User: The target is a DUF7352 domain-containing protein from Acinetobacter.

Target sequence: MKVVHKFPVTQAWEQTFEVSEGAQVLDIELSDGQPCVWMLIDLNAPKVPLTIFATHTGQLLQHEHGIYIKTLHVFNNLGQNIVTHFFRKP

Starting binder sequence: MKTLEEIRDELVDLILKFMKDKKSTQEEFEKAILEFLEKYANDKSLSEKTRKKVQYLKENFEHSIELYPDDFSELQNDFLNIAMFAQ

A model of the two together, with the target as the first chain:
């Protein structure tokens, strides 16, 4: 049985989610101003770590970037447009 | 022992101070940030992990200088965004 699940995500350089093995990252987008990731989850599969990397424009990659997901433009409380590029660790 | 989070907060404050001060030159900014990062990259009271992250930030800033040789606001904005989320 599969379901699409939404998780809040930040612009932290590295974030790890405990999700079903074989989970598919579908998109990263704003949901009511909060960046979120949507994943296709197999409810019967065991939970394993899935890591998302956030890289900002001009930032050197610290490791292999993995699979590109999305670029978001997120405005902070100072009105700055923070541009973040999200990748999934293979 | 100072943590990466504490160093990050100091770095962010330094960047924001330059962005607020409209009279500083790009060369003055570059010198201040490089000196800050070099100081902590060589600080033996820090853990090796923390020093490596500071060294990474220094290398990244050196690259940022090459990306924006004549665009001071873009240099400041892009590096602020990188520094703000350092971990």
């Amino acid at each position: 049985m599969k379901v699409v699940h939404k998780f809040p995500v930040t612009q932290a350089w590295e974030q790890t989610f405990e999700v079903s093995e074989g989970a598919q990252v579908l998109d990263i987008e704003l949901s009511d101003g909060q960046p979120c990731v949507w994943m296709l989850i197999d409810l019967n599969a065991p939970k394993v770590p899935l890591t998302i990397f956030a890289t900002h424009t001009g930032q050197l990659l610290q490791h292999e970037h993995g699979i590109y997901i999305k670029t978001l433009h997120v405005f902070n409380n100072l009105g700055q447009n923070i541009v973040t590029h999200f990748f999934r660790k293979p | 022992m100072k943590t990466l989070e504490e160093i990050r907060d100091e770095l962010v404050d330094l960047i924001l101070k330059f962005m607020k001060d409209k009279k500083s030159t790009q060369e003055e900014f570059e010198k201040a940030i490089l000196e800050f990062l070099e100081k902590y990259a060589n600080d033996k009271s820090l853990s090796e992990k923390t020093r490596k992250k500071v060294q990474y930030l220094k290398e990244n800033f050196e690259h940022s200088i090459e990306l924006y040789p004549d665009d001071f606001s873009e240099l400041q904005n892009d590096f602020l965004n990188i520094a703000m989320f350092a971990q």

Reply: All structures and effects discussed here come from computational predictions of the binding interface, not from measurements.

User: The first mutation is I82E. In helix 4, the binder's Ile82 lies against target Gly58 and Gln59, and its backbone hydrogen-bonds to target Trp13. Is it correct that this variant is predicted to outperform the starting binder?

Reply: No, it is predicted to underperform. The complex cannot be modelled with confidence, so the glutamate's contacts are unknown. A negative charge may be poorly tolerated against this target loop. The starting binder remains the working design.

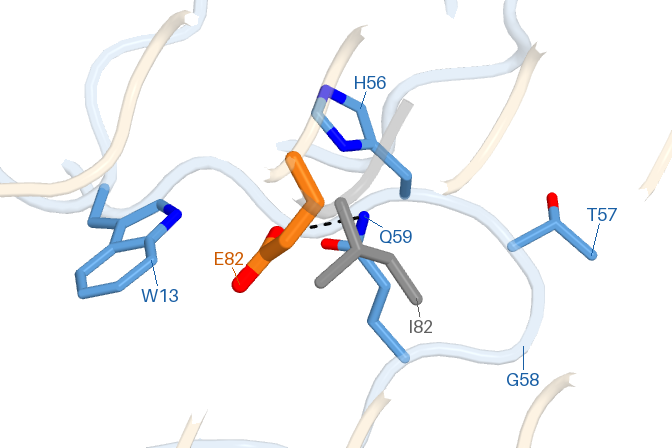
I82E near target Trp13, Gly58 and Gln59, with the old side chain gray, the new one orange and target residues blue. Only one of the repeated predictions is pictured each time, with dashes for its possible hydrogen bonds; a bond that most other predictions lack is treated as absent in the text.

User: The binder's Leu57, in helix 3, rests on target Trp13. Does L57D weaken or strengthen the predicted grip?

Reply: It weakens it in the prediction, and no reliable binding arrangement emerges. Aspartate is short and charged, probably a poor substitute for leucine against an aromatic ring. The mutation is dropped.

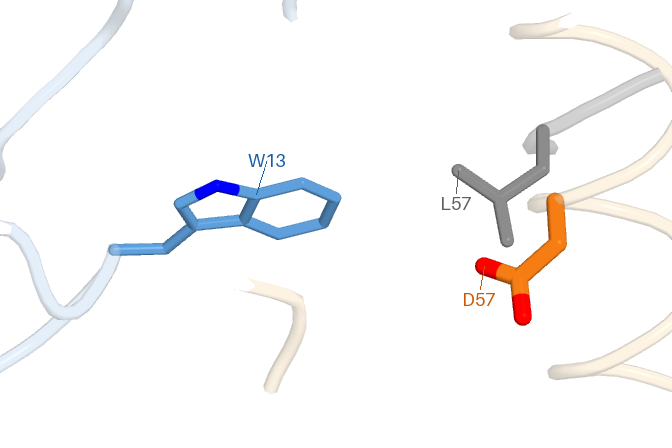
L57D beside target Trp13.

User: Next come Y56M, D78N, I82M and A86L together. The binder's Tyr56 contacts target Trp13, Leu60 and Gln62, and hydrogen-bonds to target Gln59 and the Leu60 backbone. Its Asp78 meets target Thr57, Ile82 sits as before, and Ala86 touches target Trp13. Is this likely to strengthen binding?

Reply: No, it is predicted to weaken it, leaving the binder's placement uncertain. Methionine cannot reproduce tyrosine's hydroxyl bonding, which may contribute, but the four effects cannot be separated. None is kept.

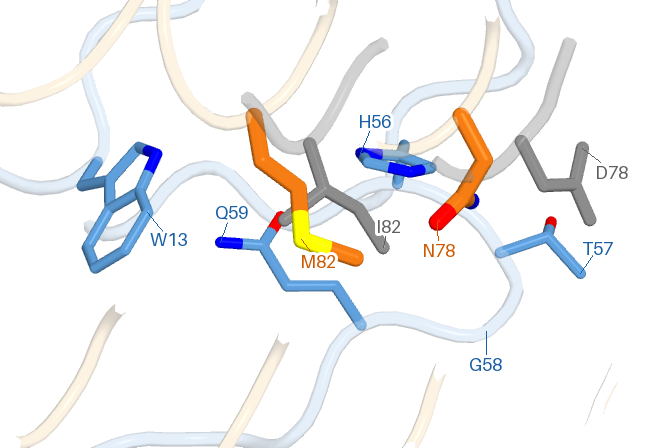
I82M and D78N with target Trp13 and the stretch from His56 to Gln59.

User: The binder's Glu59, in helix 3, only grazes target Leu60. Tell me whether E59F gains or loses predicted affinity.

Reply: Neither; predicted affinity is about the same. Phenylalanine does settle against target Leu60, but extra nonpolar contact at this apparently peripheral spot seems to add little. Glu59 stays.

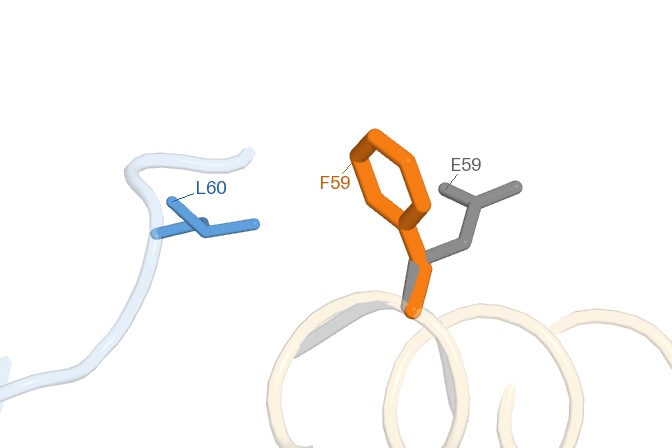
E59F beside target Leu60.

User: I82K replaces the binder isoleucine next to target Gly58 and Gln59. Is it expected to outperform the working design?

Reply: No, predicted performance is on par. Lysine keeps the backbone bond to target Trp13 and the contact with Gln59, and hydrogen-bonds to the target's Gly58 backbone. Elsewhere, binder Lys53 gains a salt bridge to target Glu14, while binder Asn60 loses its Gly58 bond. Lysine's long chain and amine may suit the loop's carbonyl oxygens where glutamate does not. Ile82 stays.

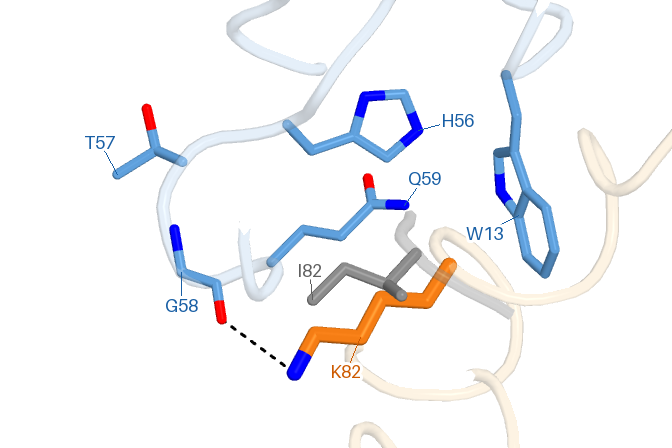
I82K with target Trp13, Gly58 and Gln59.

User: In helix 4, the binder's Asn77 brushes target Gln80. Does N77L loosen or tighten the modelled grip?

Reply: Neither, the modelled grip is essentially unchanged. Leucine also makes only glancing contact, probably too little for its hydrophobicity to matter. The salt bridge from binder Lys53 to target Glu14 appears again, as does a bond from binder Asn81 to target Asn76 that also accompanies I82K. Asn77 stays.

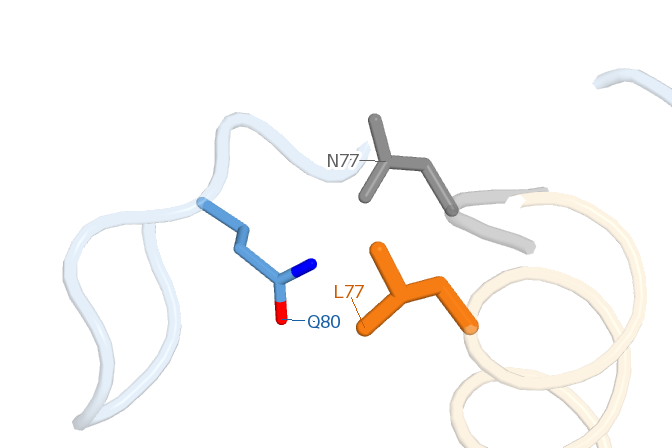
N77L near target Gln80.

User: The binder's terminal residue, Gln87, leans on target Trp13 and hydrogen-bonds to the target backbone at Trp13 and Glu14. Is Q87N likely to strengthen binding?

Reply: Yes, the predicted gain is large, and this becomes the working design. Asparagine keeps both hydrogen bonds but no longer leans on Trp13. Binder Asn77 now bonds to target Gln80. The new links from binder Lys53 and Asn81 return too, though they also occur in neutral variants. A shorter amide may hold the target backbone with less flexibility to lose, but the contacts do not explain so large a gain.

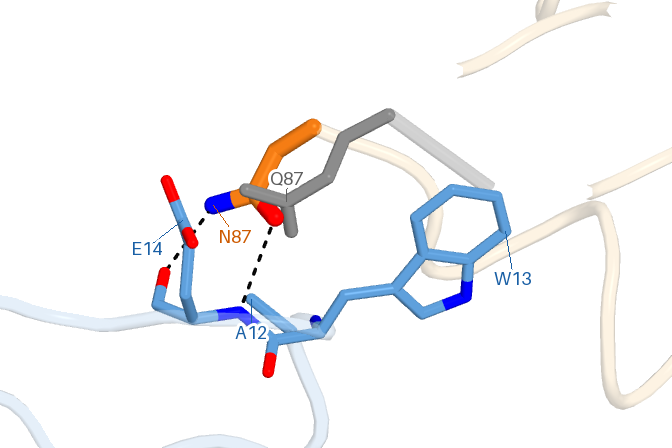
Q87N with target Ala12, Trp13 and Glu14.

User: Now consider L16M, L57Y, E59R and N60H. The binder's Leu16 skims target Leu78, Leu57 rests on target Trp13, and Glu59 grazes target Leu60. Its Asn60 touches that same leucine and hydrogen-bonds to its backbone. Does predicted affinity rise or fall?

Reply: It falls sharply in the prediction, with no dependable model of the complex. Larger rings at binder positions 57 and 60 might crowd the interface, but no mutation is isolated. All are discarded.

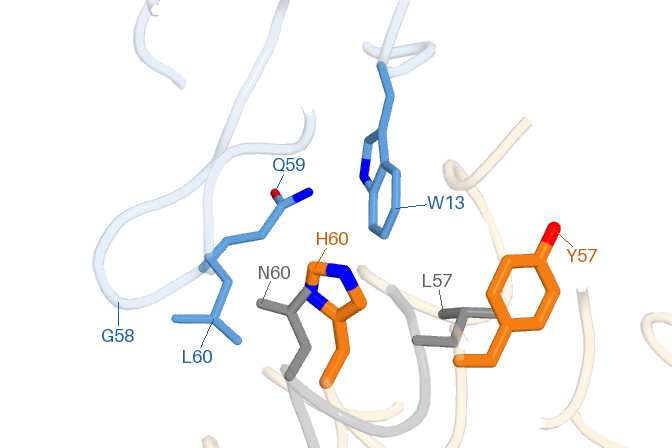
N60H and L57Y with target Trp13, Gly58, Gln59 and Leu60.

User: The binder's Phe85, in helix 4, contacts target Gln11 and shares a backbone-to-backbone hydrogen bond with target Trp13. Is F85W predicted to outperform the working design?

Reply: No, it is predicted to be on par. Tryptophan keeps those interactions and also reaches target Thr10 and Ala12, while binder Asn77 loses its bond to target Gln80. There seems to be room for a larger ring, without a net benefit here. Phe85 stays.

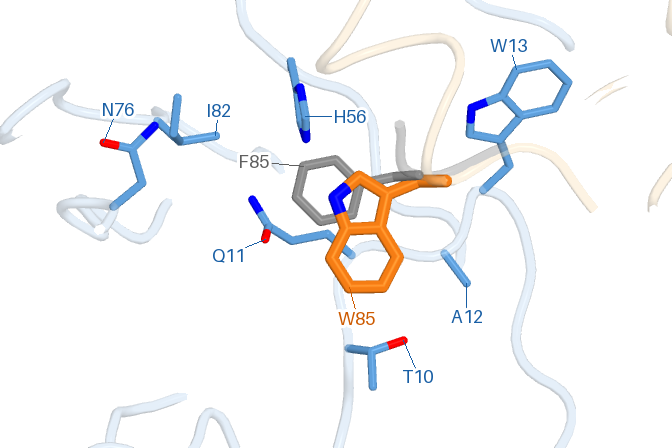
F85W with target Thr10, Gln11, Ala12 and Trp13.

User: F85L replaces that same phenylalanine next to target Gln11. Does it weaken or strengthen the predicted grip?

Reply: It weakens it in the prediction. Leucine retains the Gln11 contact and the backbone bond to target Trp13, so lost partners do not explain the drop. Since phenylalanine and tryptophan both fare better, a broad aromatic face probably fills this site more fully. F85L is dropped.

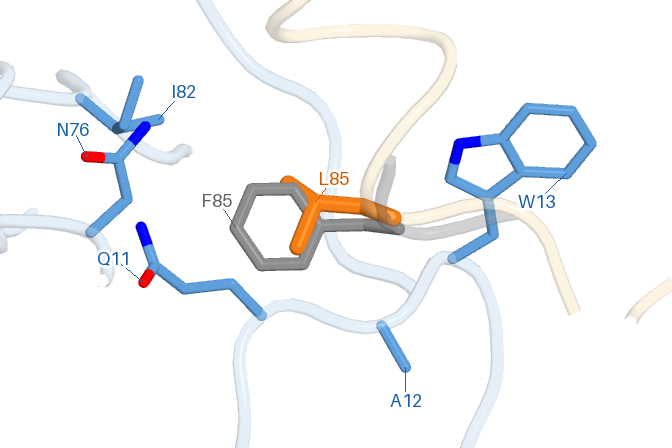
F85L with target Gln11, Ala12 and Trp13.

User: The next design combines K53N, L57P, L67V and F85L. The binder's Lys53 pairs with target Glu14, Leu57 rests on target Trp13, Leu67 skims target Gly58, and Phe85 meets target Gln11. Is stronger binding likely?

Reply: No, predicted binding is far weaker, and the binder has no trustworthy placement. F85L is already unfavorable alone. Proline may also disrupt helix 3, and asparagine cannot form the salt bridge, though their shares are unknown. Nothing is carried forward.

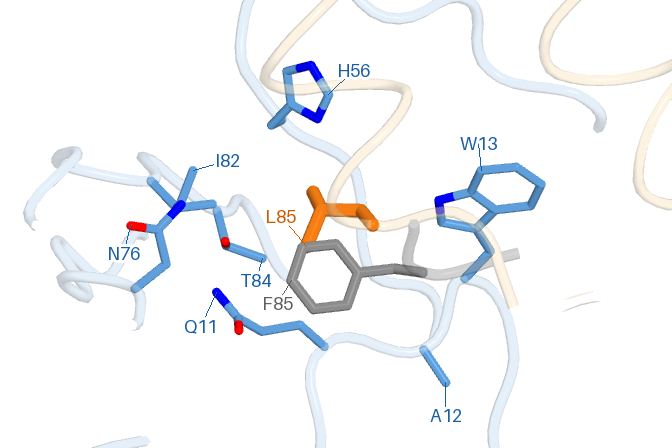
F85L among target Gln11, Ala12, Trp13 and His56.

User: The binder's His63, in helix 3, sits against target Leu60. Tell me whether H63K gains or loses predicted affinity.

Reply: It loses predicted affinity. Lysine still touches target Leu60, but the binder's links from Lys53 to target Glu14 and from Asn81 to target Asn76 disappear. A compact ring may seat the helix against the leucine better than a flexible, charged chain. His63 stays.

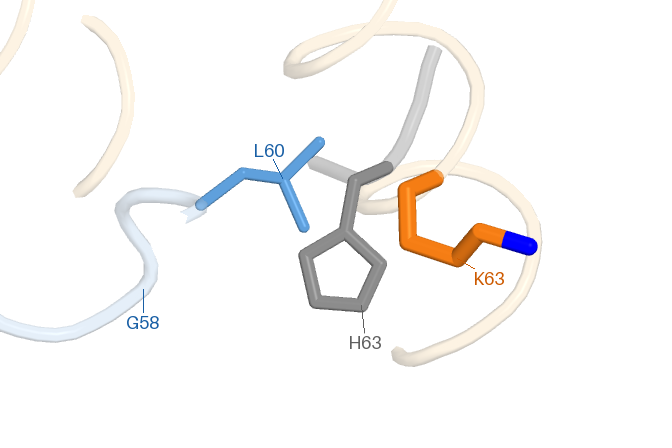
H63K with target Gly58 and Leu60.

User: N60S changes the binder asparagine that touches target Leu60 and bonds to its backbone. Is it expected to outperform the working design?

Reply: No, predicted performance is comparable. Serine preserves the hydrogen bond but gives up the close packing, and several other contacts come and go. This suggests that a small polar side chain is enough here. Asn60 stays.

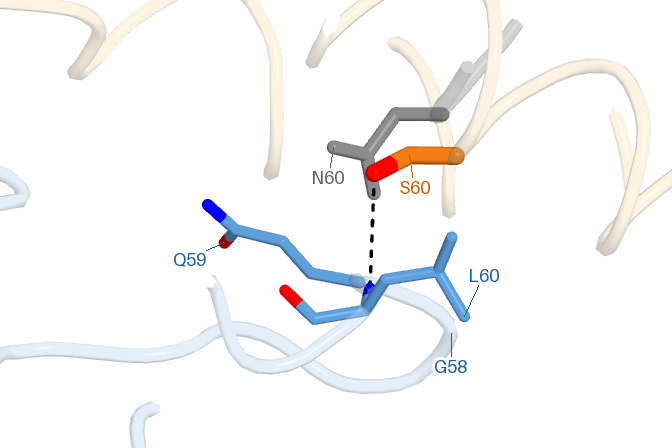
N60S with target Gly58, Gln59 and Leu60.

User: In the working design, the binder's Asp78 in helix 4 makes only faint contact with target His56 and Thr57. Does D78H weaken or strengthen the modelled grip?

Reply: It strengthens the modelled grip, and D78H joins Q87N in the working design. Histidine fits against target His56 and Gly58. Its ring probably covers the loop better, and removing a negative charge may also help, echoing the result with I82E.

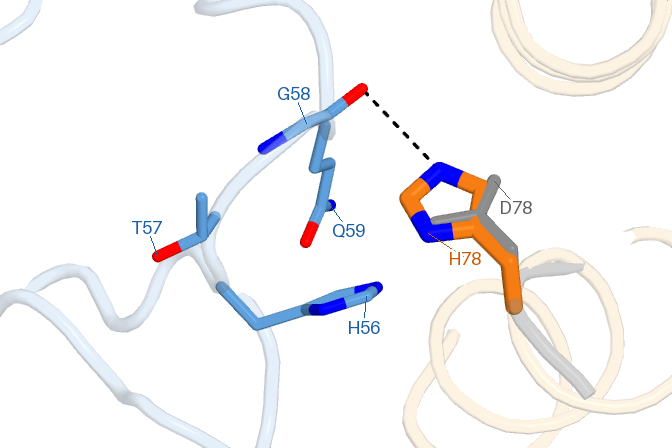
D78H with target His56, Thr57, Gly58 and Gln59.

User: Next are S64G, E66K, N81L and F85W. The binder's Ser64 and Glu66, in helix 3, have no consistent target contact. Its Asn81 hydrogen-bonds to target Asn76 and Gln80 and touches target Ile82. Its Phe85 contacts target Gln11 and Ile82, with the backbone bond to Trp13. Is this likely to strengthen binding?

Reply: Yes, stronger binding is predicted, and all four enter the working design. Binder Leu81 trades the hydrogen bonds for packing against target His56 and Ile82. Binder Trp85 keeps its backbone bond and spreads across target Gln11, Ala12, Ala54, His56 and Thr84. Binder Gly64 and Lys66 still lack steady contacts. Broader nonpolar coverage is a plausible cause, but no single mutation earns the credit, and F85W alone is neutral in the earlier design.

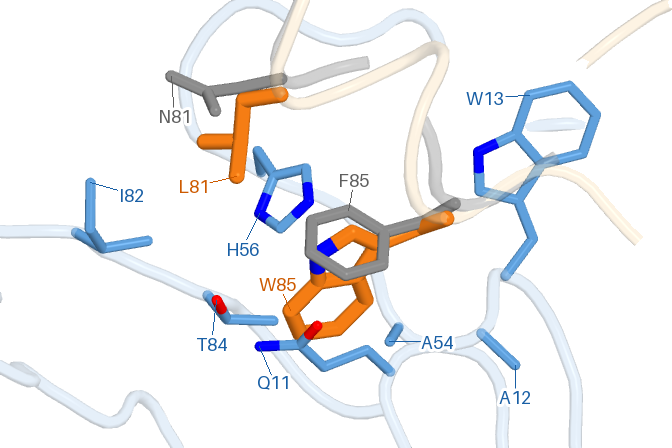
F85W and N81L with target Gln11, Ala12, Ala54, His56, Ile82 and Thr84.

User: Consider K53V, N60V, H78N and L81E. The binder's Lys53 touches target Trp13 and pairs with Glu14, and its Asn60 bonds to the target's Leu60 backbone. Its His78 covers target Gly58, and Leu81 meets target His56 and Ile82. Does this variant gain or lose predicted affinity?

Reply: It loses a great deal of predicted affinity, and the bound arrangement becomes uncertain. The valines cannot supply the salt bridge or side-chain hydrogen bond, the histidine ring goes, and glutamate brings charge to a nonpolar contact. Any of these could contribute. None is kept.

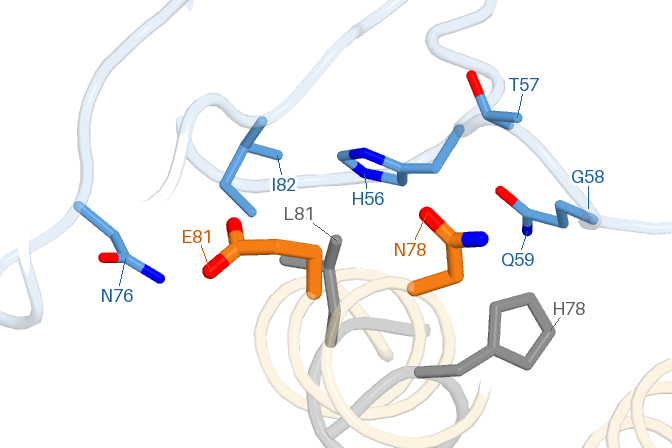
L81E and H78N with target His56, Gly58 and Ile82.

User: Now take N60I, I82L, W85Q and N87F. The binder's Asn60 bonds to target Leu60, Ile82 contacts target Trp13 and Gln59, and Trp85 spans the patch around target Gln11 and His56. Its Asn87 touches target Ala12 and bonds to the Trp13 and Glu14 backbone. Is this predicted to outperform the working design?

Reply: No, it is predicted to underperform badly, with no convincing complex. Losing two hydrogen-bonding amides and the large ring is a plausible cause, though the effects are inseparable. The set is discarded.

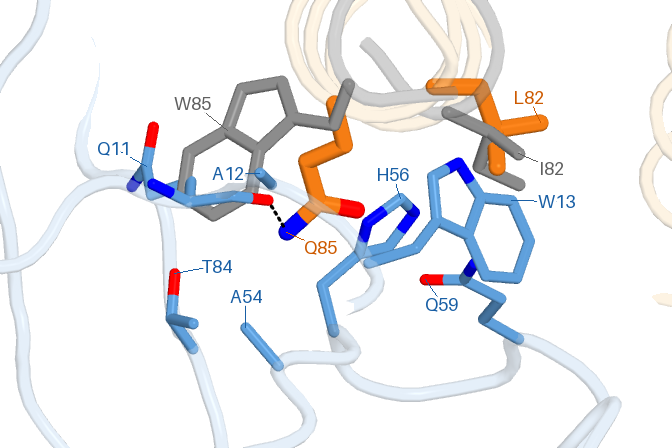
W85Q and I82L with target Gln11, Trp13, His56 and Gln59.

User: The binder's Glu10, in helix 1, has no lasting contact with the target. Does E10L weaken or strengthen the predicted grip?

Reply: Neither, the predicted grip is essentially unchanged. Leucine makes no lasting contact either, probably because this position lies away from the interface. Glu10 stays.

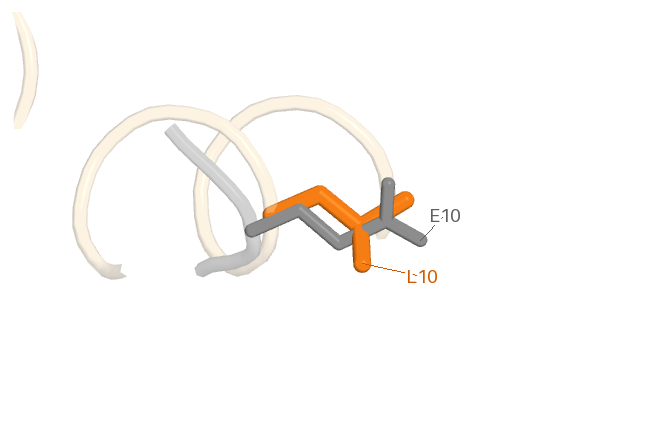
E10L, with no target residue close enough to be drawn.

User: Which design is best overall, and what does this target want from a binder?

Reply: The best carries S64G, E66K, D78H, N81L, F85W and Q87N. It is predicted to bind far better than the starting binder, with a confidently modelled interface.

Final binder sequence: MKTLEEIRDELVDLILKFMKDKKSTQEEFEKAILEFLEKYANDKSLSEKTRKKVQYLKENFEHGIKLYPDDFSELQNHFLLIAMWAN

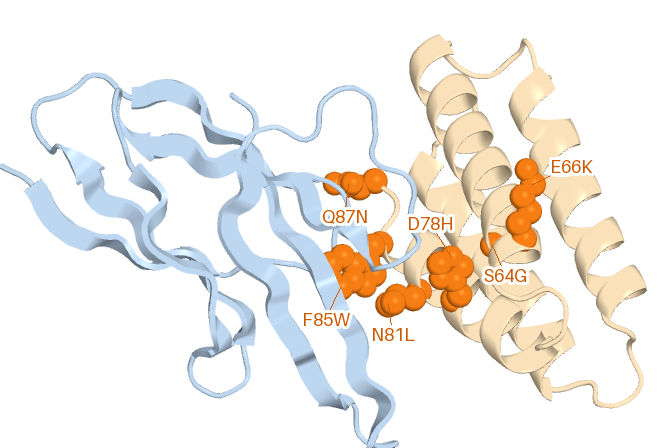
The whole final complex, with the target pale blue, the binder pale orange and side chains that differ from the start as orange spheres.

The predictions favor a binder that surrounds target Trp13 and follows the target stretch from His56 to Gln62. On binder helix 3, that means Lys53 near target Glu14, Tyr56 for packing and hydrogen bonds, nonpolar Leu57 against target Trp13, and a small polar residue at 60 with His63 beside target Leu60.

On helix 4, they favor histidine at 78, isoleucine or lysine at 82, and an aromatic ring at 85. Leucine at 81 fits too, though its support comes only from a combined design. At the binder's tip, Asn87 bonding to the target backbone gives the largest predicted gain from a single mutation.

The predictions argue against aspartate at binder position 57, glutamate at 82, lysine at 63 and leucine at 85, and against replacing several interface anchors at once. Added hydrophobic side chains at binder positions 10, 59 and 77 bring no predicted benefit.